The target was flavin reductase from Micromonospora.

Target sequence: MSVPDHGIRLRRSPYRRVSREHVAARPSWRCRVCGAPWPCSPARLALLTEYRGHRTNLLMYLAALMLEAAGQLPPTAAPTLATRFLTWARRPSSPDWHP

Starting antibody Fv, numbered sequentially along each chain: VH: EVQLVESGGGLVQPGGSLRLSCAASGFTISRGFYNWVRQAPGKGLEWVGEILAFEDYDTTHYAESVKGRFTISRDDSKNSLYLQMNSLKTEDTAVYYCARYNVSPRSSGGVHSYMDPWGQGTTVTVSS VL: DIVMTQTPLSLSVTPGQPASISCKSSQSLLFRGRFSYLNWVLQKPGQSPQRLIYEASNRDSGVPDRFSGSGSGTDFTLKISRVEAEDVGVYYCMQGIARTTFGQGTKLEIK

Folding the sequences together gives this model.
């Protein structure tokens, strides 16, 4: 073991934990981890988990990012952005789902 | 200067309906977050509901006390938001405000957000 | 919904004296263990509400430094170090971690 005094640090620095988050690279808006268009499936799951019970904050966050992406992506992407960024986050699945 | 102006308040009987308008000037409503907040006489503020607007996409959420009775909508051509209130009850008597959320994402996740501007309010009275 | 409870509901304060308002939430407002989504709003007589404090302790632009917010999680305090005549109105805490809810309001008056 090349770093015996740091038994908790196995192969990587503490900053590796930040790079494991599925976040968008700019200006491409592809996930820095998996390369898929962001928000990728892992990012969506992480966001739904973190914002459980806090739907308004999740939608505000995603809408702010969507507006940034709209300014950086080709104009031809604009019609798809609400579906890409927002539609999956407003899914009725718990106390908010009632006809 | 940015402004929101409510209108359409008035006197209505229990069980009746009323439609409030919120006209925006100084910005367009086609992309944004908007809220309705009400204040009963001598009481505090109560959130009523919200609309997220982006192009042709809308999503709305409502307080439990009004869900199923109130509907938020918009008309971009009139640069206006609406609150359709049905099956009105005496406890719906209040001054109704519309307000815009300003939002910006945090680098660590979440948002900075605040409500500005607020309209001046329009009064709804539900009584027999 | 998250219930926000303010105390006191009314304050009468001599100009130049301090004031303190408590706000408690029924659930934690803490996000990622670091930020509390608690805002303070002032409604002056005859006016619409205006923001004062966001994220528990950050003053909005133009708010005098005699206003300070503190607290985390479920317990929050707004303090005014020296109350002035222009500070009269109703103070609300509001949470932004879930569907927005407000405290009952605290009416501040000058003696």
């Amino acid at each position: 073991m090349s770093v015996p005094d740091h038994g908790i640090r196995l192969r990587r620095s503490p900053y590796r934990r930040v790079s494991r988050e599925h976040v968008a690279a700019r200006p491409s808006w592809r996930c820095r981890v998996c390369g898929a268009p962001w928000p990728c499936s892992p990012a969506r799951l992480a966001l739904l988990t973190e914002y459980r019970g806090h739907r308004t904050n999740l939608l505000m966050y995603l809408a702010a990012l969507m507006l940034e992406a709209a300014g950086q992506l080709p104009p031809t992407a604009a019609p798809t952005l609400a579906t890409r960024f927002l539609t999956w986050a407003r899914r009725p699945s718990s106390p908010d789902w009632h006809p | 200067e940015v402004q929101l102006v409510e209108s359409g308040g008035g006197l209505v009987q229990p069980g009746g309906s009323l439609r409030l308008s919120c006209a925006a000037s100084g910005f367009t409503i086609s992309r944004g977050f908007y809220n309705w907040v009400r204040q009963a006489p001598g009481k505090g503020l109560e959130w009523v509901g919200e609309i997220l607007a982006f192009e042709d996409y809308d999503t709305t959420h409502y307080a439990e006390s009004v869900k199923g009775r109130f509907t938020i909508s918009r008309d971009d051509s009139k640069n206006s938001l609406y609150l359709q209130m049905n099956s009105l009850k005496t406890e719906d008597t209040a001054v109704y405000y519309c307000a815009r959320y300003n939002v910006s994402p945090r680098s660590s996740g979440g948002v900075h957000s605040y409500m500005d501007p607020w309209g001046q309010g329009t009064t709804v009275t539900v009584s027999s | 919904d998250i219930v926000m409870t303010q105390t006191p509901l009314s304050l009468s304060v001599t100009p130049g004296q301090p004031a303190s308002i408590s706000c408690k939430s029924s659930q934690s407002l803490l996000f990622r263990g670091r930020f509390s989504y608690l805002n303070w709003v002032l409604q002056k007589p005859g006016q619409s509400p205006q923001r004062l404090i966001y994220e528990a302790s950050n003053r909005d632009s133009g708010v005098p430094d005699r206003f300070s917010g503190s607290g985390s999680g479920t317990d929050f305090t707004l303090k005014i170090s020296r109350v002035e005549a222009e500070d009269v109105g109703v103070y609300y805490c509001m949470q932004g971690i879930a569907r927005t809810t407000f405290g009952q309001g605290t009416k501040l008056e000058i003696k």

Every structure and binding outcome here is a computer prediction, a reasonable guess rather than a measurement.

The first mutant carried heavy-chain Y101→R/V111→F in CDR-H3, where both old residues touched target M60 and the valine also met Y61. After these swaps, the binder was predicted to hold the target more tightly, and it became the working design. The new side chains kept the same partners, while heavy-chain E50 lost a hydrogen bond to target T56. Phenylalanine may cover the hydrophobic patch more fully than valine, but neither swap was tested alone.

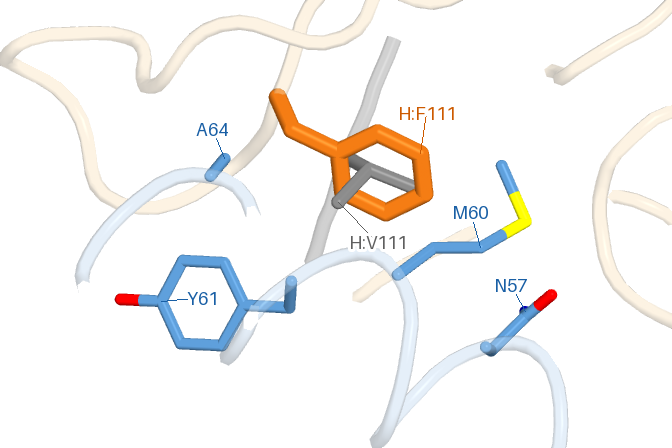
Heavy-chain V111→F, with the old side chain in gray, the new one in orange and target N57, M60, Y61 and A64 in blue. In every panel, a dashed line is a polar contact in that particular model; only those that persist from model to model count as bonds in the text.

Heavy-chain R101→Y/light-chain I97→Y restored the tyrosine beside target M60 and replaced a CDR-L3 isoleucine that lay against target N57 and hydrogen-bonded to it through the backbone. This mutant was computed to bind more weakly than the working design and was dropped. Both tyrosines kept those contacts, but heavy-chain T59 and V103 lost touch with target R90 and M60, respectively. Either swap could have been responsible.

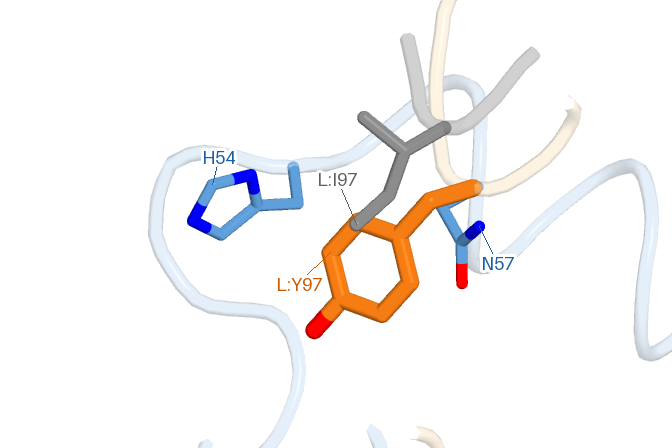
Light-chain I97→Y beside target H54 and N57.

Heavy-chain L52→V shortened a CDR-H2 side chain that rested on target A63 and L86. The swap left a weaker predicted binder, so leucine stayed. Valine made no lasting contact with the target, suggesting that this spot needs reach as well as hydrophobicity.

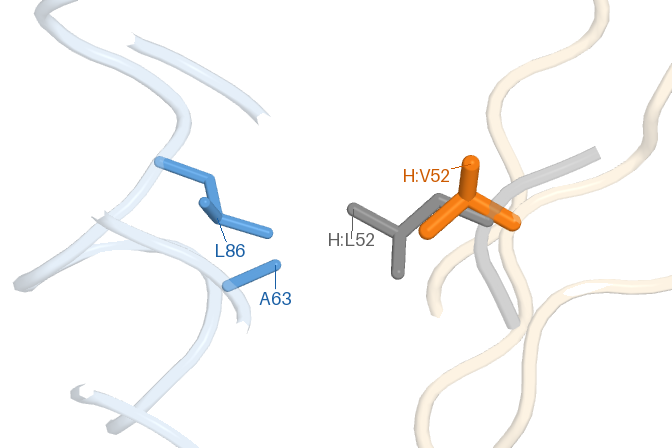
Heavy-chain L52→V near target A63 and L86.

Light-chain R99→F replaced a CDR-L3 arginine that only grazed target T56. The modelled interface was likely better than the working design's, and the swap was kept. Phenylalanine settled against target T56, M60 and W97, and heavy-chain L52 and T59 also reached that tryptophan, though some contacts elsewhere faded. An uncharged ring probably suited this largely nonpolar surface better than a flexible, charged side chain.

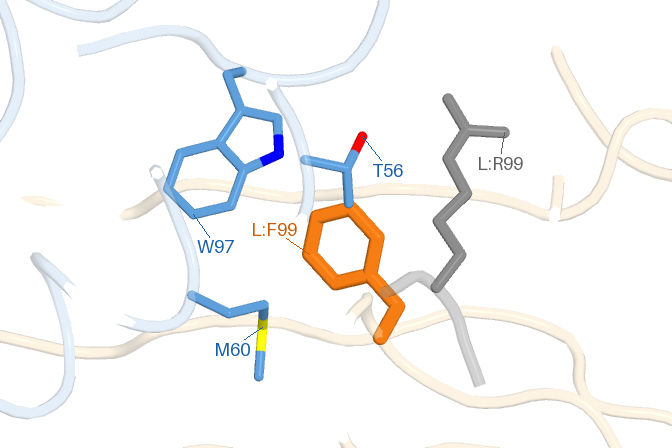
Light-chain R99→F with target T56, M60 and W97, the old binder overlaid on the new pose.

Heavy-chain F33→L removed a CDR-H1 ring that touched target M60, A63 and L67. It left the predicted hold about as it was, and the working design kept phenylalanine. Leucine merely brushed target L67, but heavy-chain Y57 gained contact with target T87 and light-chain R32 hydrogen-bonded to target Y51, perhaps offsetting the loss.

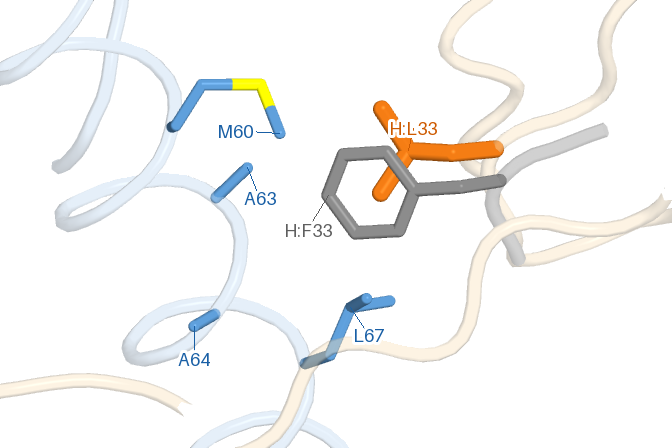
Heavy-chain F33→L among target M60, A63, A64 and L67.

Heavy-chain S108→G changed a CDR-H3 serine with no stable partner on the target. After the swap, the binder was expected to hold on more tightly, and this mutant became the working design. Glycine found no partner either, so the contacts do not explain the gain. It may have allowed a backbone turn that is awkward for serine.

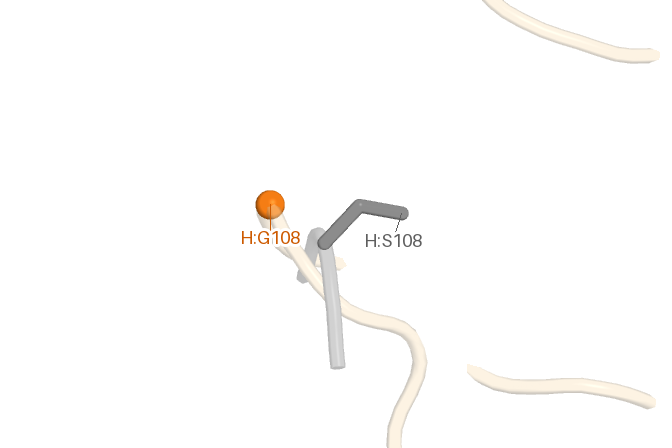
Heavy-chain S108→G, with no target residue close enough to draw.

Heavy-chain F54→I altered a CDR-H2 residue nestled among target M66, L67, A70 and L81. This mutant was predicted to bind far more weakly and was set aside. Isoleucine still met target M66 and L67 but no longer reached A70 or L81. A broad, flat ring apparently spanned this hydrophobic patch as a shorter, branched side chain could not.

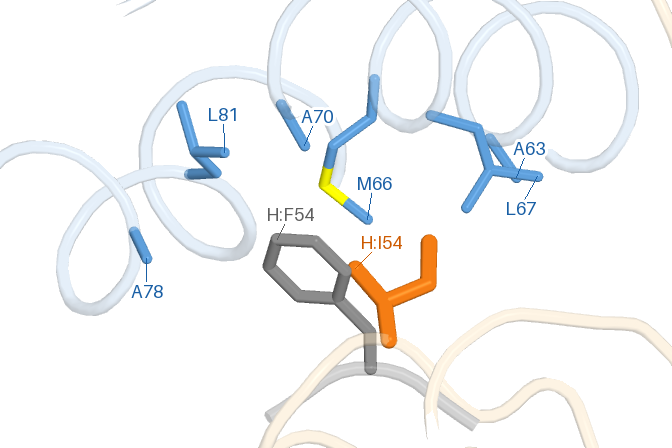
Heavy-chain F54→I among target A63, M66, L67, A70, A78 and L81.

Light-chain I97→F returned to the CDR-L3 isoleucine, which by now only skimmed target N57 and M60. The swap gave a stronger predicted binder and joined the working design. Phenylalanine lay against target H54 and N57, with a backbone hydrogen bond to the latter, and heavy-chain P105 gained contact with target A64 and L65. The ring probably helped seat the loop. The earlier tyrosine mutant may have suffered from its hydroxyl or from its accompanying heavy-chain swap.

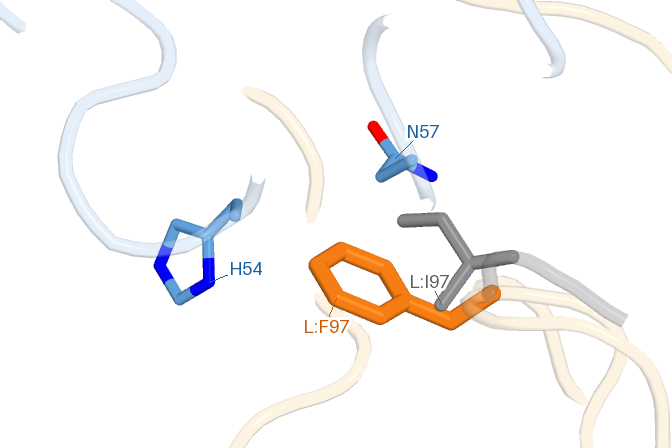
Light-chain I97→F beside target H54 and N57.

Light-chain Y37→W enlarged a CDR-L1 ring that leaned on target N57. The computed interface was likely far worse than the working design's, so tyrosine stayed. Tryptophan made only glancing contact with that asparagine. Its bulkier ring system may have fitted poorly, or the tyrosine hydroxyl may have suited the polar surroundings.

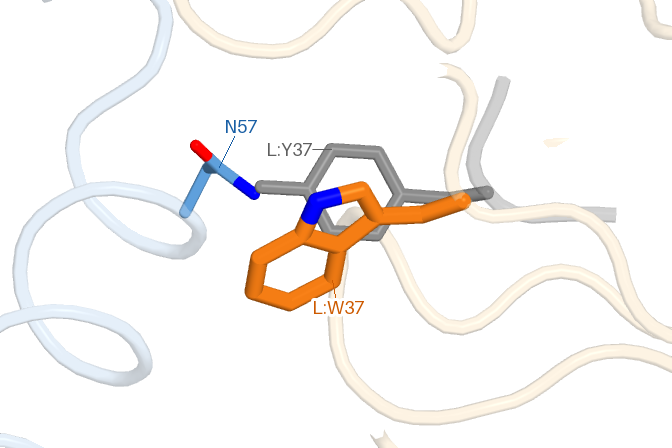
Light-chain Y37→W next to target N57.

Light-chain G96→S added a small side chain in CDR-L3, where glycine lightly touched target M60. The predicted hold was essentially unchanged, and the swap was not adopted. Serine made the same faint contact, suggesting that there was room for it but little for it to do.

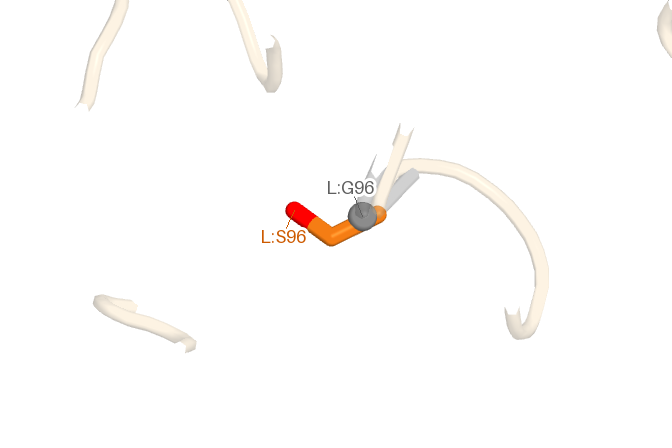
Light-chain G96→S, with no target residue near enough to show.

Heavy-chain Y57→A/light-chain Y37→R replaced two tyrosines. The first, in CDR-H2, rested on target A82 and L86 and hydrogen-bonded to R90, while the second met target N57. After both swaps, the binder was predicted to hold on far more loosely, and neither was kept. Alanine only grazed target A82, with the hydrogen bond gone, and arginine scarcely reached target N57. Lost ring packing was a plausible cause, though the cost could not be divided between the sites.

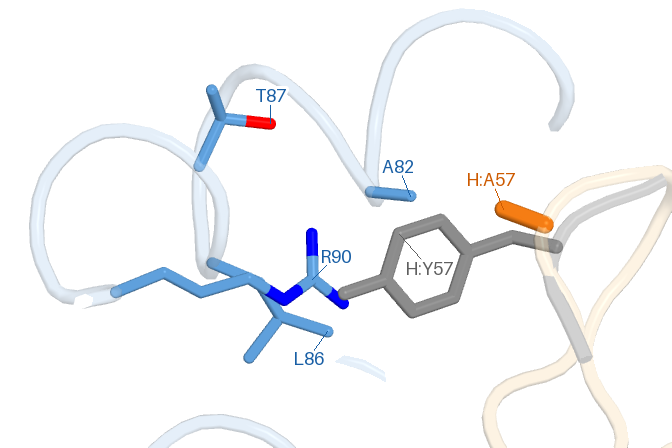
Heavy-chain Y57→A with target A82, L86, T87 and R90.

Heavy-chain R31→L/G110→M changed a CDR-H1 arginine that skirted target L67, A70, G71 and A78, and a CDR-H3 glycine that brushed target Y51 and Y61. This mutant was computed to bind far more weakly and was discarded. Leucine sat against target L67, while methionine found no steady partner. Those contacts hardly explain so large a drop. Replacing glycine may have strained its loop, but losing the arginine could also have mattered.

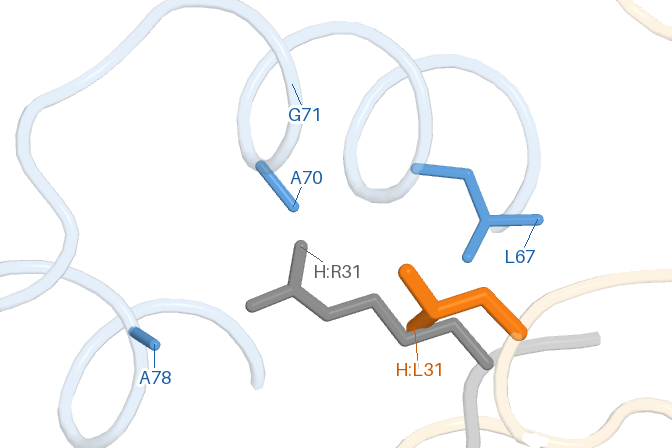
Heavy-chain R31→L near target L67, A70, G71 and A78.

Light-chain F97→V shrank the CDR-L3 residue lying against target H54 and N57. It left a much weaker predicted binder, so phenylalanine remained. Valine still touched target N57 but lost both the backbone hydrogen bond and the contact with target H54. This fitted the idea that a larger side chain helped position the loop.

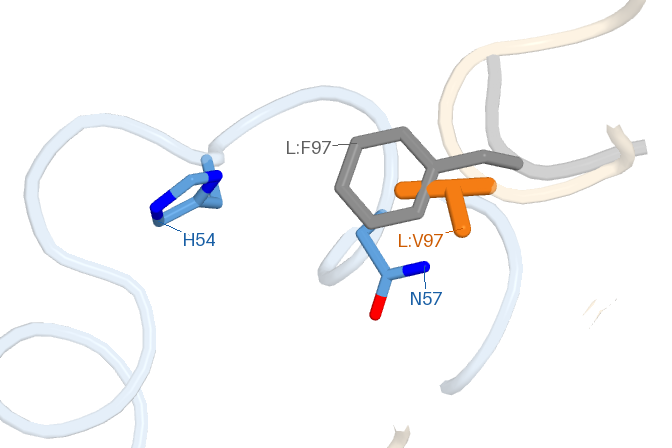
Light-chain F97→V beside target H54 and N57.

Heavy-chain G32→V put a branched side chain on a CDR-H1 glycine at the fringe of target L67. The modelled interface was likely far worse, and glycine was retained. Valine made no consistent target contact, heavy-chain F33 came off target L67, and heavy-chain L52 came off target A63. The added bulk probably distorted the loop and displaced its neighbors.

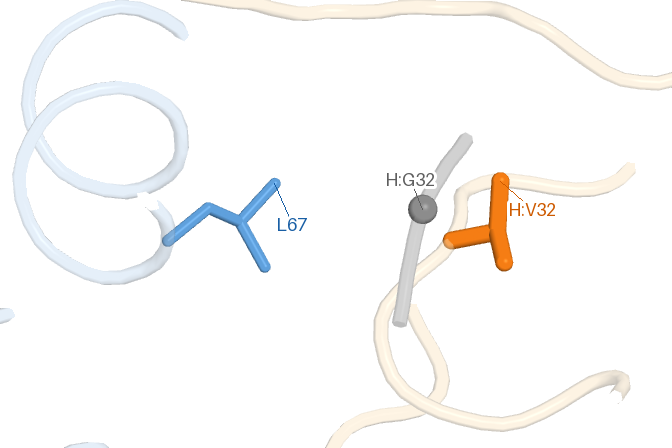
Heavy-chain G32→V near target L67.

Heavy-chain D58→Q removed a negative charge from a CDR-H2 position with no lasting target contact. It left the expected hold about where it had been, and the working design was unchanged. Glutamine did not engage the target either, so the charge here seemed to matter little.

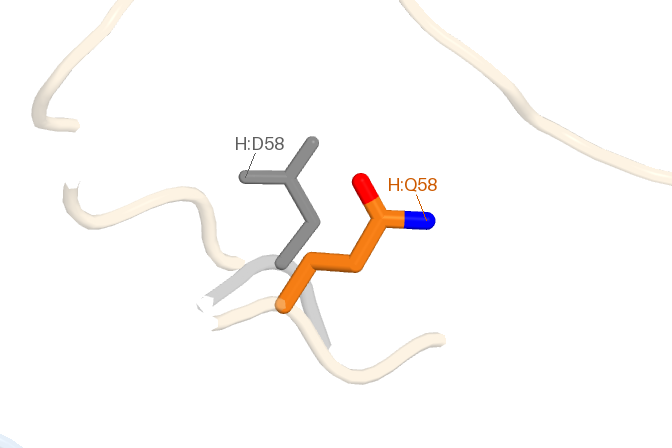
Heavy-chain D58→Q, with no target residue within drawing range.

Heavy-chain S104→G/F111→Y altered a CDR-H3 serine that grazed target A64 and the ring covering target M60 and Y61. After these swaps, the binder was predicted to hold on more loosely, and both were left behind. Glycine had no steady contact, while tyrosine kept the ring's partners and added target A64. Light-chain R32 gained a hydrogen bond to target Y61, but heavy-chain P105 lost target L65. A floppier loop or a partly buried hydroxyl might have outweighed the new contacts.

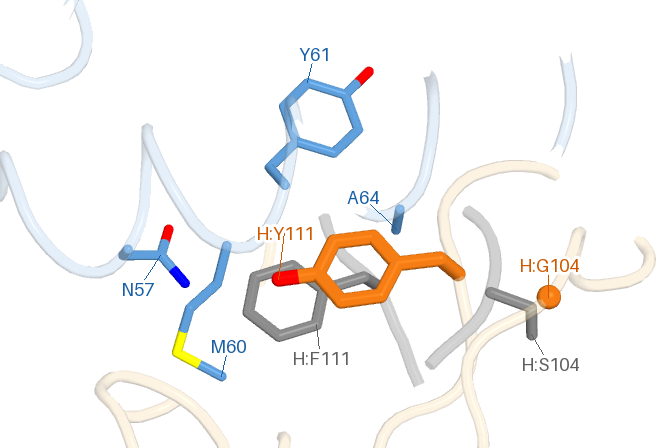
Heavy-chain S104→G/F111→Y with target N57, M60, Y61 and A64.

Light-chain F31→W enlarged a CDR-L1 ring in faint contact with target E50 and Y51. This mutant was computed to bind about as strongly as the working design and was not carried forward. Tryptophan hydrogen-bonded to target Y51, while heavy-chain Y57 slipped off target L86, so gains and losses may have cancelled.

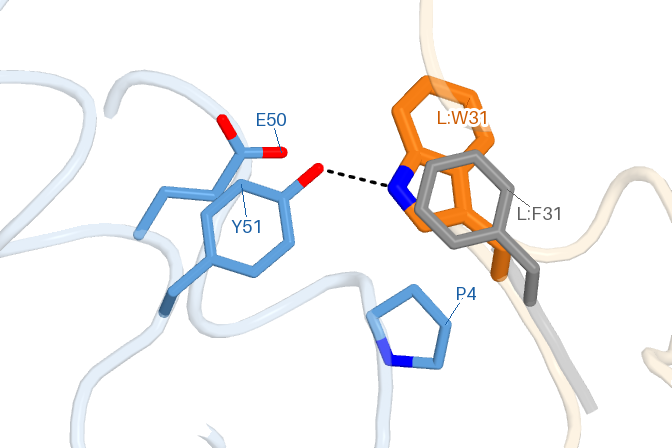
Light-chain F31→W near target P4, E50 and Y51.

The best design overall combined heavy-chain Y101→R/S108→G/V111→F with light-chain I97→F/R99→F. It was predicted to bind far better than the starting design, and its interface was modelled with confidence.

Final sequence: VH: EVQLVESGGGLVQPGGSLRLSCAASGFTISRGFYNWVRQAPGKGLEWVGEILAFEDYDTTHYAESVKGRFTISRDDSKNSLYLQMNSLKTEDTAVYYCARRNVSPRSGGGFHSYMDPWGQGTTVTVSS VL: DIVMTQTPLSLSVTPGQPASISCKSSQSLLFRGRFSYLNWVLQKPGQSPQRLIYEASNRDSGVPDRFSGSGSGTDFTLKISRVEAEDVGVYYCMQGFAFTTFGQGTKLEIK

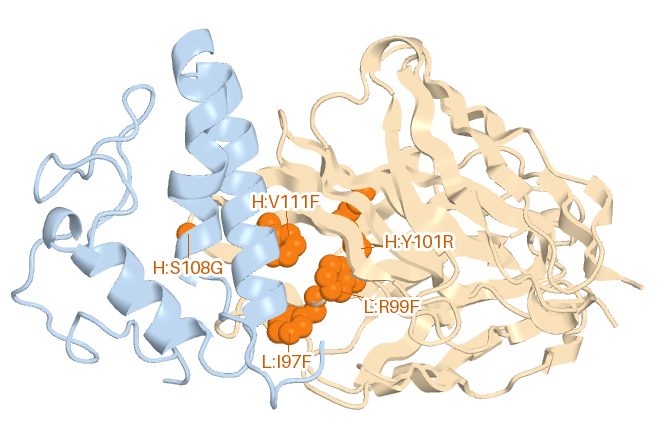
The whole final complex, with the target in pale blue, the binder in pale orange and side chains that differ from the start as orange spheres.

Taken together, the predictions favored a binder that laid aromatic and other hydrophobic side chains across the target's helices. In CDR-H2, that meant a ring at heavy-chain 54 spanning target M66, L67, A70 and L81, and leucine's reach at heavy-chain 52 toward target A63. Heavy-chain Y57 covered target A82 and L86 and hydrogen-bonded to R90, while heavy-chain R101 and F111 sat over the patch around target M60, although these three positions were only ever changed in double mutants.

On the light chain, the predictions favored phenylalanine at 97, against target H54 and N57, and at 99, against target T56. They also preferred tyrosine to tryptophan at light-chain 37, and light-chain R32 supplied a salt bridge to target E50. Glycine was favored at heavy-chain 32 and 108, presumably for loop shape.

The changes to avoid, by these predictions, were shortening heavy-chain L52, heavy-chain F54 or light-chain F97, and adding bulk at heavy-chain G32 or light-chain Y37. An extra hydrogen bond did not reliably help. What the models appeared to reward was a side chain sized to its patch, on a loop able to put it there.